The binder, an antibody Fv, covered a helical face and the neighbouring N-terminal strand of its target, a RelE/ParE family toxin from a type II toxin-antitoxin system of Cytophagales. All structures and binding outcomes described here were predicted by computation, and none was measured.

Target sequence: MIVARVIWTEEAFVDLECIHEFIAQHSPKNAHQIIQNILSRTHQLEEFPQSGAIEQTLVKRNQEYRYLVEGNYKIIYSYHAQIQTVYIKVIFDTRSDPEELLKVT

Starting design: VH: EVQLVESGGGLVQPGGSLRLSCAASGFKFRRYSAHWVRQAPGKGLEWVASIFSLVDDKYYADSVKGRFTISADTSKNTAYLQMNSLRAEDTAVYYCARSLHMETSGPELAYWGQGTLVTVSS VL: DIQMTQSPSSLSASVGDRVTITCRASQSISNWLAWYQQKPGKAPKLLIYSTSTLLSGVPSRFSGSRSGTDFTLTISSLQPEDFATYYCQQRLSVTNNISTFGQGTKVEIK

In silico complex, binder last:
């Protein structure tokens, strides 16, 4: 049973496009597969919007942020139960500086 | 401002072909799904086809499968509906529509073009 | 496939009336239903999505609700600009991203 809809923010979609373009310079096939894996990973949030781990770097925010992991990528999202909506906020490369997550708005 | 402008409608004989265009401005089709919905004269709305460019997925109503092809050219920010083997029952105003949000499945249609008339008649 | 059955097919009402339109889904679709308004010669206009969420700019006299597989569009006090045809639309990603409209309900001036 679908509990929530999953909406991508512009920032998260730009992250996804950047990931694709970066990898596609060397392997368009791998770029396509990674994008599909990330998208497939977020589909679980339709049924289980609170299944992601709490993002500890953002716990002092008014909004609870959670994440899923797919390969080297951390998918940061928020769940808004009153409107049954998950917003995908950031796709973060786990090999990058973790303090960049503090820019999530 | 989000705008969708359909073109390419007209009169065509049964068995003929026609290509509809939906030129978009104010957003990128790569990020939003595009949809074709038709309405026969005096009748209700009928969903025809959808393309989700993010996942490169295309979906068709049973009434048009094998005859119609939806596509998009992201460099021109334009969606297309190629209609082959046209029948009299395909006569309708064809609307192009865009999803409300950047979603990968079944979205609500928040932005609509003005429609283009396709008449299939001898 | 999920069928959407709207009722009534048409109704006549006066300005100021409370109007109720019902859409029944042939199986559970959770809250994933939208309502559209269409005036003659115009493209449809999205009013409500996710059962009860009003699109920005839609007057508060419009509301949506759900009981099981029955969905209701309510206009609390009909205005002259509300005479139109109303369509529901279902979304169900599990079955294949196929979109289905109800057959429409025409709201006419009495």
């Amino acid at each position: 049973m679908i509990v929530a809809r999953v909406i991508w923010t512009e920032e998260a979609f730009v992250d996804l496009e950047c990931i694709h373009e970066f990898i596609a310079q060397h392997s368009p096939k791998n770029a396509h597969q990674i994008i599909q894996n990330i998208l497939s990973r977020t589909h679980q949030l339709e049924e289980f919007p609170q299944s992601g781990a709490i993002e500890q770097t953002l716990v002092k925010r008014n909004q609870e942020y959670r994440y899923l992991v797919e390969g080297n990528y951390k998918i940061i999202y928020s769940y808004h139960a009153q409107i049954q909506t998950v917003y995908i906020k950031v796709i973060f490369d786990t090999r990058s500086d973790p303090e960049e997550l503090l820019k999530v708005t | 401002e989000v705008q969708l402008v359909e073109s390419g409608g007209g009169l065509v004989q049964p068995g003929g072909s026609l290509r509809l265009s939906c030129a978009a401005s104010g957003f990128k089709f790569r990020r939003y799904s595009a949809h074709w919905v038709r309405q026969a004269p005096g009748k209700g709305l009928e969903w025809v086809a959808s393309i989700f460019s993010l996942v490169d997925d295309k979906y068709y109503a049973d009434s048009v499968k094998g005859r119609f092809t939806i596509s998009a050219d992201t460099s021109k920010n334009t969606a297309y509906l190629q209609m082959n083997s046209l029948r009299a029952e395909d006569t309708a105003v064809y609307y192009c529509a865009r999803s409300l949000h950047m979603e990968t499945s079944g979205p609500e249609l928040a932005y609509w073009g003005q429609g283009t008339l396709v008449t299939v008649s001898s | 496939d999920i069928q959407m059955t709207q009722s009534p097919s048409s109704l006549s009402a006066s300005v100021g009336d409370r109007v109720t339109i019902t859409c029944r889904a042939s199986q559970s679709i959770s809250n994933w239903l939208a309502w559209y308004q269409q005036k003659p010669g115009k493209a449809p206009k999205l009013l409500i999505y996710s059962t009860s969420t009003l699109l920005s700019g839609v007057p508060s006299r419009f509301s949506g609700s759900r009981s099981g597989t029955d969905f209701t569009l309510t206009i609390s006090s009909l205005q002259p600009e509300d005479f139109a045809t109303y369509y529901c639309q279902q979304r169900l990603s599990v079955t294949n991203n196929i979109s289905t409209f109800g057959q429409g309900t025409k709201v006419e001036i009495k």

Binder residues are marked HC (heavy chain) or LC (light chain), and unmarked residues belong to the target. Numbering runs sequentially along each chain. Each mutant was built from and compared with the parent, the best design at that point.

At the outset, HC CDR1 and CDR2 lay against the helices, where Phe13, Leu16 and Leu39 formed a hydrophobic patch beside acidic Glu10 and Glu17. HC CDR3 followed the strand from Arg5 to Trp8, and the LC covered the N-terminus.

## Mutant 1: LC Tyr49→Glu/Ser50→Asp

LC Tyr49, in the framework, only grazed Arg5, while LC Ser50 in CDR2 hydrogen-bonded to it. Replacing both was predicted to leave binding about the same, and the parent was kept. Each new carboxylate formed a salt bridge with Arg5, and LC Arg91 replaced LC Trp32 in packing against it. Because HC Glu103 and HC Glu108 already paired with this arginine, more negative charge may have added little.

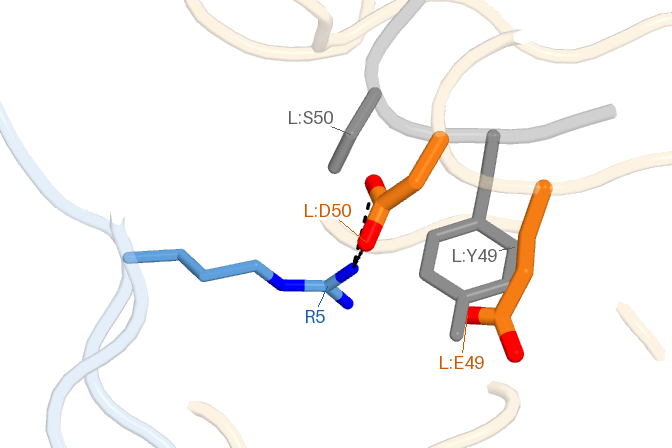
LC Tyr49→Glu/Ser50→Asp beside Arg5, with old side chains in gray, new ones in orange and target residues in blue. Throughout, dashed lines are the polar contacts of just the one model drawn; only those that persist from model to model count as bonds in the text.

## Mutant 2: HC Arg31→Val

HC Arg31 in CDR1 formed salt bridges with Glu10 and Glu17 and rested against Phe13. Valine was expected to reduce affinity and was not adopted. The mutant could not be placed reliably on the target, but a short, neutral side chain would presumably forfeit both the charge pairing and the reach of arginine.

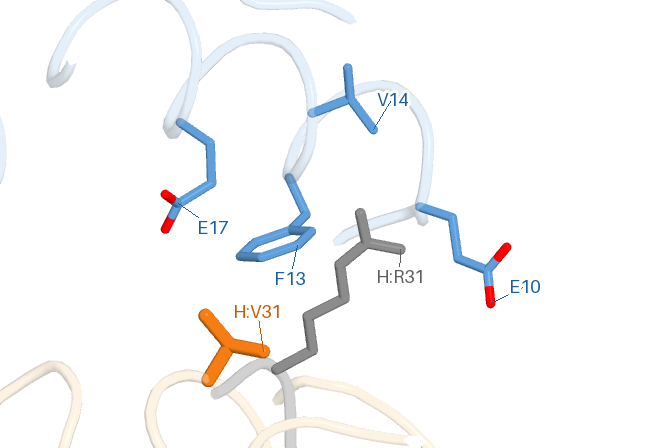
HC Arg31→Val with Glu10, Phe13, Val14 and Glu17.

## Mutant 3: LC Ser28→Tyr/Tyr49→His

LC Ser28 in CDR1 brushed Met1, and LC Tyr49 had similarly slight contact with Arg5. Predicted affinity was essentially unchanged, so the parent stayed. The new tyrosine packed against Met1, while the histidine remained at the fringe of Arg5. A contact with the chain terminus, which is often mobile, may have been worth little here.

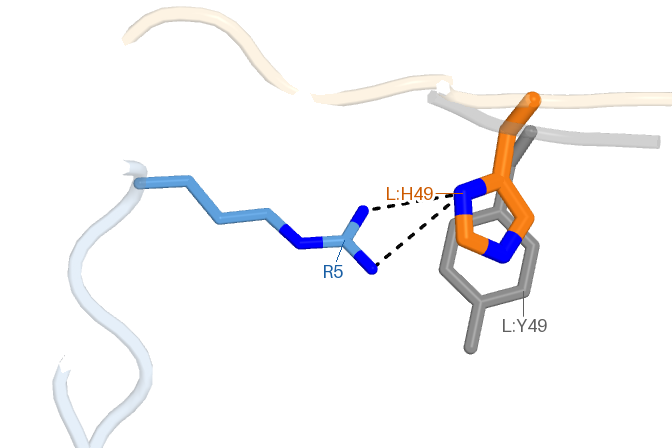
LC Tyr49→His near Arg5.

## Mutant 4: HC Glu108→Asp/LC Ser93→Ile

HC Glu108 in CDR3 made a salt bridge with Arg5, and LC Ser93 in CDR3 lightly touched Ile2. The pair was predicted to weaken binding greatly and was dropped. No dependable binding geometry emerged. Aspartate keeps the charge but might fall short of Arg5, and the branched isoleucine might crowd its loop; either could have been responsible.

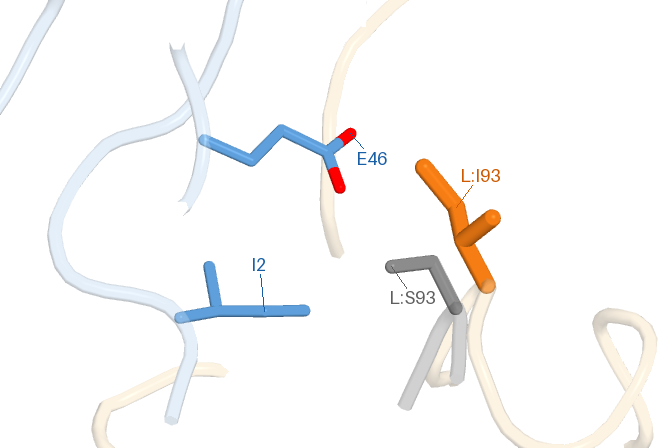
LC Ser93→Ile near Ile2 and Glu46, with the mutant superimposed on the parent's pose.

## Mutant 5: LC Asn31→Gly/Arg91→Asp

LC Asn31 in CDR1 hydrogen-bonded to Gln84, and LC Arg91 in CDR3 lay at the edge of Glu46. A large drop in affinity was expected, and neither change was retained. The mutant's position on the target was uncertain. Glycine removed a hydrogen-bonding side chain, and aspartate may have been repelled by Glu46, but their effects were not separated.

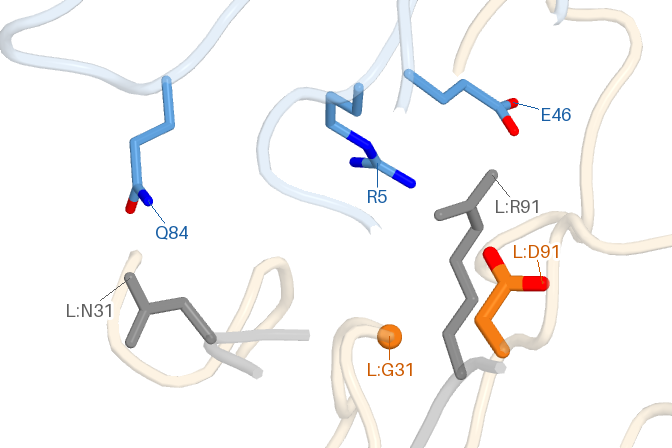
LC Asn31→Gly/Arg91→Asp with Arg5, Glu46 and Gln84.

## Mutant 6: LC Trp32→Tyr

LC Trp32 in CDR1 spread across Ile2, Ala4, Arg5 and Gln84. Tyrosine was predicted to weaken binding, leaving the parent in place. The modelled complex was too uncertain to give contacts, though a single ring probably could not cover this stretch as the broad indole did.

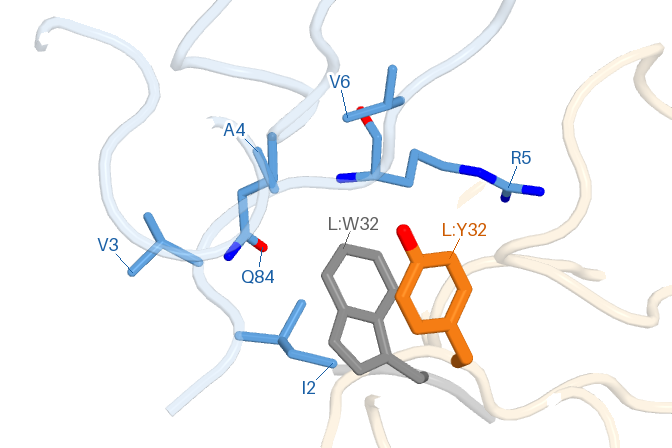
LC Trp32→Tyr, superimposed on the parent's pose, with Ile2 through Val6 and Gln84.

## Mutant 7: HC His101→Leu

HC His101 in CDR3 lay against Ile7 on the strand. Leucine was expected to reduce affinity sharply and was set aside. No trustworthy pose was found. Leucine would seem a natural partner for isoleucine, so the result suggested that shape mattered, with a branched side chain substituting poorly for a flat ring.

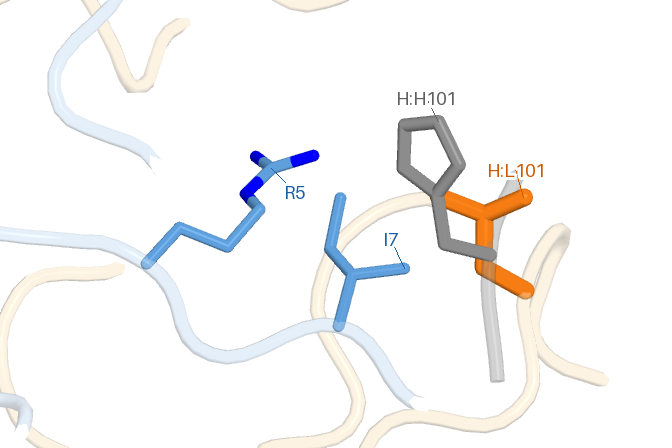
HC His101→Leu beside Arg5 and Ile7.

## Mutant 8: HC Ala110→Glu/LC Trp32→Phe

HC Ala110 in CDR3 had no consistent contact with the target, whereas LC Trp32 covered Ile2, Ala4, Arg5 and Gln84. Together the changes were predicted to weaken binding, and they were discarded. The binding mode was unresolved. As with tyrosine, the smaller ring was a plausible cause, although the added glutamate may have contributed.

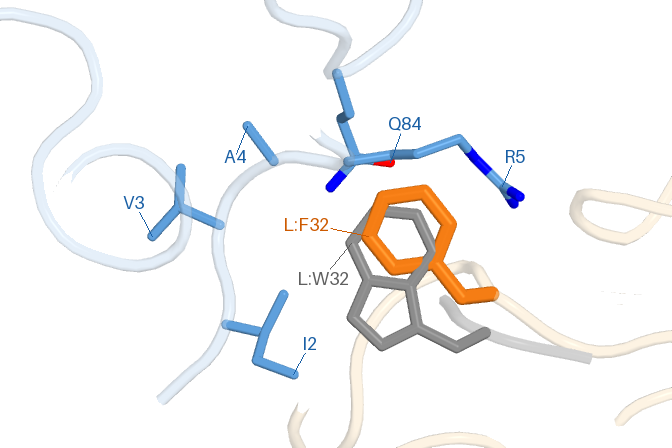
LC Trp32→Phe with Ile2 through Arg5 and Gln84.

## Mutant 9: HC His101→Phe

This change replaced the HC imidazole that packed against Ile7 with a phenyl ring. It was expected to enhance affinity, and the mutant became the parent. HC Phe101 kept the Ile7 contact and also reached Arg5, while LC Ser93 settled against Ile2. Taken with the leucine result, this suggested a site suited to a flat ring, preferably a larger and less polar one than histidine's.

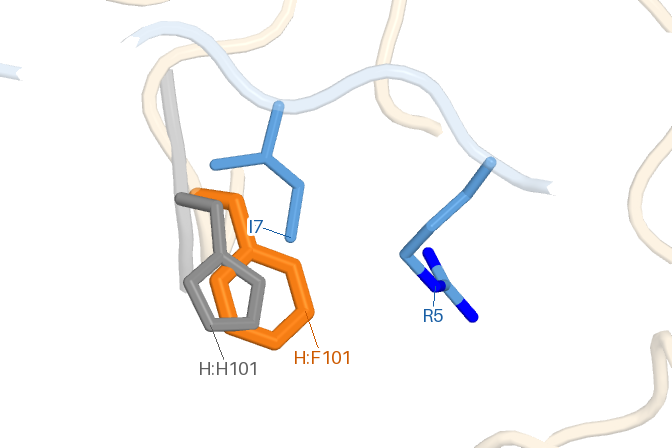
HC His101→Phe beside Arg5 and Ile7.

## Mutant 10: HC Leu54→Phe/LC Ile29→Phe

In the new parent, HC Leu54 in CDR2 packed against Leu16, and LC Ile29 in CDR1 made no lasting target contact. The double change was predicted to strengthen binding and was carried forward. HC Phe54 contacted Phe13, Leu16, Glu17, His20 and Ile35, while LC Phe29 met Met1.

HC Glu103 traded its Arg5 salt bridge for packing against Trp8 and Leu39, and the hydrogen bonds from HC Met102 to the Trp8 backbone and from LC Asn31 to Gln84 disappeared. Fuller coverage of the helical patch may have outweighed these losses, but neither phenylalanine was introduced alone.

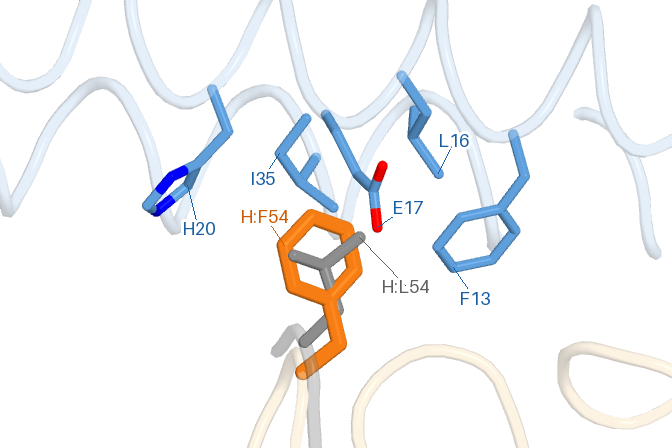
HC Leu54→Phe among Phe13, Leu16, Glu17, His20 and Ile35.

## Mutant 11: HC Phe54→Asp

HC Phe54 now sat among Phe13, Leu16, Glu17, His20 and Ile35. With aspartate there, predicted binding was much weaker, so phenylalanine stayed. The mutant lacked a reliable pose. The change probably removed the packing while putting a negative charge near hydrophobic side chains and Glu17.

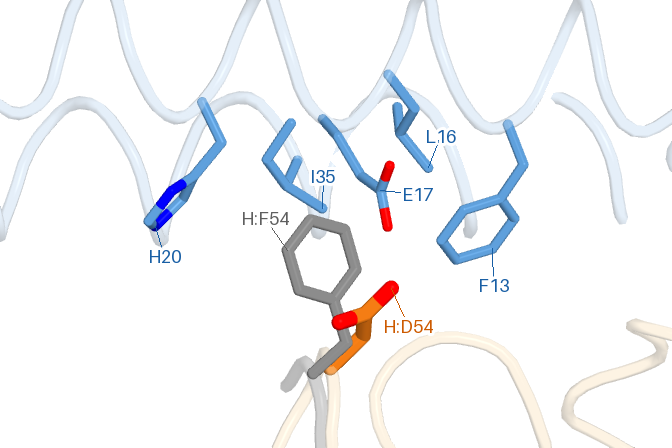
HC Phe54→Asp, superimposed on the parent's pose, with Phe13, Leu16, Glu17, His20 and Ile35.

## Mutant 12: HC Phe54→Asn

The same HC ring on the helical patch was exchanged for a neutral amide. This was expected to reduce affinity severely, and the parent was kept. Again the placement was uncertain. Since asparagine resembles aspartate without the charge, lost hydrophobic bulk was a likelier common explanation than repulsion alone.

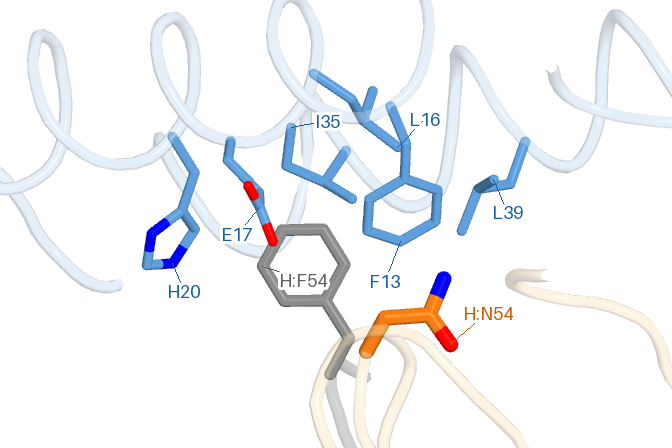
HC Phe54→Asn, superimposed on the parent's pose, with Phe13, Leu16, Glu17, His20, Ile35 and Leu39.

## Mutant 13: HC Phe54→Tyr/LC Trp32→Phe

HC Phe54 occupied the helical patch, and LC Trp32 in this parent leaned on Arg5. The combination was predicted to weaken binding markedly and was not kept. The binder shifted: HC Tyr54 hydrogen-bonded to the backbone of Leu16 and Glu17 and packed against those residues and Ile35, but no longer against Phe13 or His20. HC Phe52 also left Phe13, while LC Phe32 touched Ile2, Ala4 and Arg5.

The HC Met102 backbone bond and HC Glu103 salt bridge returned, evidently without compensating. Accommodating the hydroxyl may have displaced the binder, though the loss of LC Trp32 could also account for the decline.

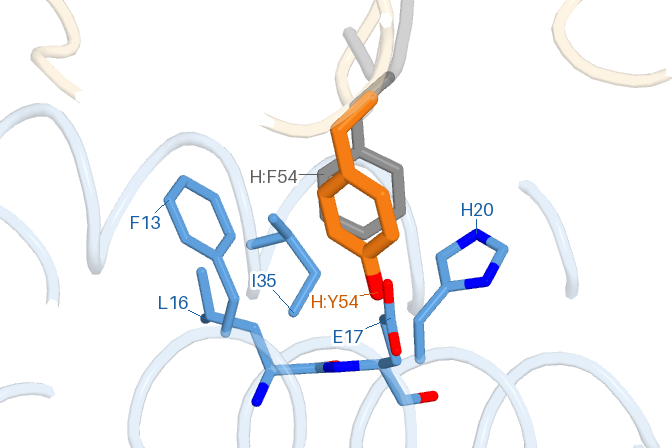
HC Phe54→Tyr with Phe13, Leu16, Glu17, His20 and Ile35.

## Mutant 14: HC Gly106→Tyr/Glu108→Gly

In CDR3, HC Gly106 skimmed Arg5 and HC Glu108 formed a salt bridge with it. These changes were expected to reduce affinity and were left behind. HC Tyr106 packed against Arg5, Val6 and Glu46, hydrogen-bonding to Glu46 and the Val6 backbone. However, HC Gly108 made no stable contact, HC Phe101 left Arg5, and HC Ser105 lost its hydrogen bonds to the strand. The tyrosine's gains apparently did not repay the lost salt bridge and neighbouring contacts.

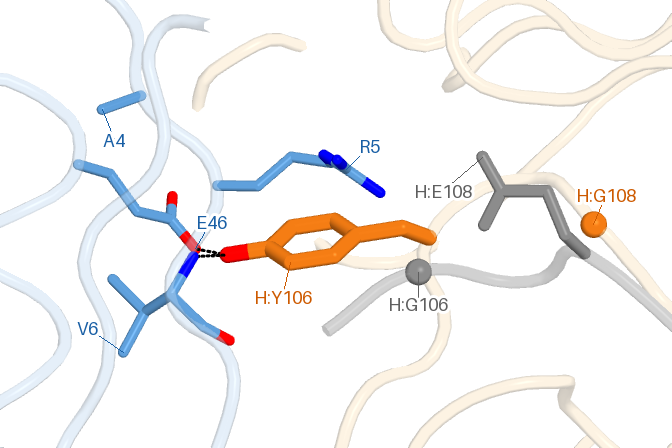
HC Gly106→Tyr/Glu108→Gly with Ala4, Arg5, Val6 and Glu46.

## Mutant 15: HC Ser105→Tyr/LC Thr95→Gly

HC Ser105 in CDR3 hydrogen-bonded through its backbone to Arg5 and also bonded to the Val6 backbone. LC Thr95 in CDR3 had no persistent target contact. The pair was predicted to strengthen binding, and this mutant became the parent. HC Tyr105 packed against His43 and Glu46 and hydrogen-bonded to His43, while the LC Gly95 backbone bonded to Glu46.

HC Phe52 gained contact with Leu39, HC Met102 recovered its backbone bond with Trp8, and HC Glu103 returned from Trp8 and Leu39 to its Arg5 salt bridge. The tyrosine's reach and the glycine's flexibility may both have helped engage this helix, but their shares were unknown.

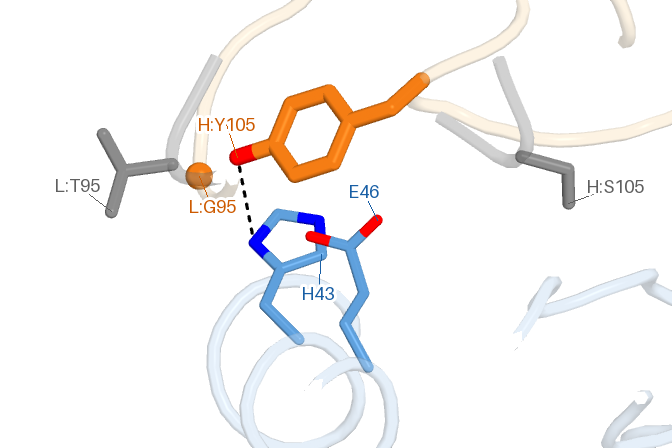
HC Ser105→Tyr/LC Thr95→Gly with His43 and Glu46, the old binder superimposed on the new pose.

## Mutant 16: LC Trp32→His/Ser52→Thr

LC Trp32 now packed against Val3 and Arg5 and hydrogen-bonded to the Val3 backbone, while LC Ser52 in CDR2 made no regular contact. The mutant was expected to have reduced affinity, and the parent stood. LC His32 retained the packing partners but lost the hydrogen bond, and LC Thr52 remained uninvolved. Losing the indole was the likelier cause, consistent with the other replacements at this position.

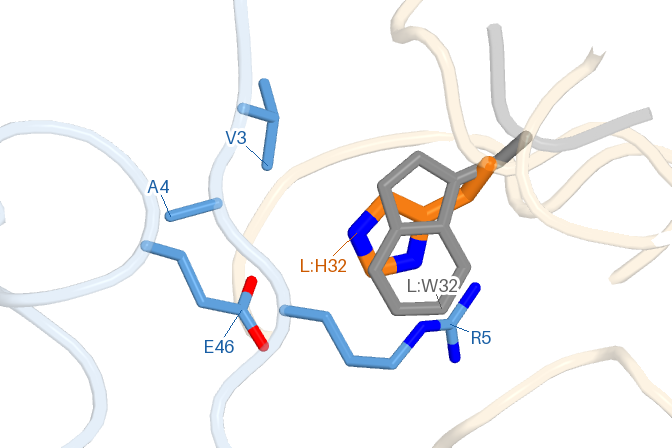
LC Trp32→His with Val3, Ala4, Arg5 and Glu46.

## The final design and what the predictions favored

Mutant 15 was the best design overall, carrying HC Leu54→Phe/His101→Phe/Ser105→Tyr and LC Ile29→Phe/Thr95→Gly. Its interface was modelled with confidence, and it was predicted to bind far more strongly than the starting design.

Final design: VH: EVQLVESGGGLVQPGGSLRLSCAASGFKFRRYSAHWVRQAPGKGLEWVASIFSFVDDKYYADSVKGRFTISADTSKNTAYLQMNSLRAEDTAVYYCARSLFMETYGPELAYWGQGTLVTVSS VL: DIQMTQSPSSLSASVGDRVTITCRASQSFSNWLAWYQQKPGKAPKLLIYSTSTLLSGVPSRFSGSRSGTDFTLTISSLQPEDFATYYCQQRLSVGNNISTFGQGTKVEIK

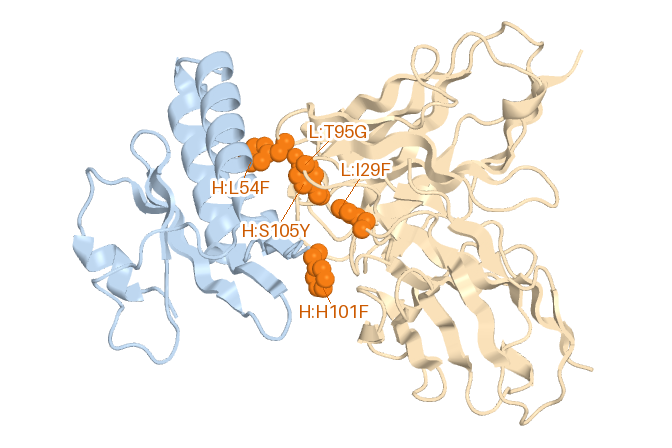
The whole final complex, with the target in pale blue, the binder in pale orange and side chains that differ from the start as orange spheres.

On the helices, the predictions favored hydrophobic bulk over Phe13, Leu16, Ile35 and Leu39, supplied by HC Phe52, HC Phe54 and HC Val55. The acidic rim suited arginines, with HC Arg31 pairing with Glu10 and Glu17, and HC Arg30 with Glu17 and Glu21. The His43 and Glu46 region accommodated HC Tyr105, the LC Gly95 backbone and a salt bridge from LC Arg91.

Along the strand, they favored a flat, nonpolar ring at HC 101 against Arg5 and Ile7, and tryptophan at LC 32 over Val3 and Arg5. HC Glu103 and HC Glu108 met the charge of Arg5, and HC Met102 paired with the Trp8 backbone.

They disfavored small polar residues at HC 54, leucine at HC 101, valine at HC 31 and smaller rings at LC 32. Altering HC Glu108 or reversing the charge at LC 91 also fared poorly, though only paired changes tested these. Extra acids around Arg5 brought no predicted gain, so additional contacts alone did not make a better design.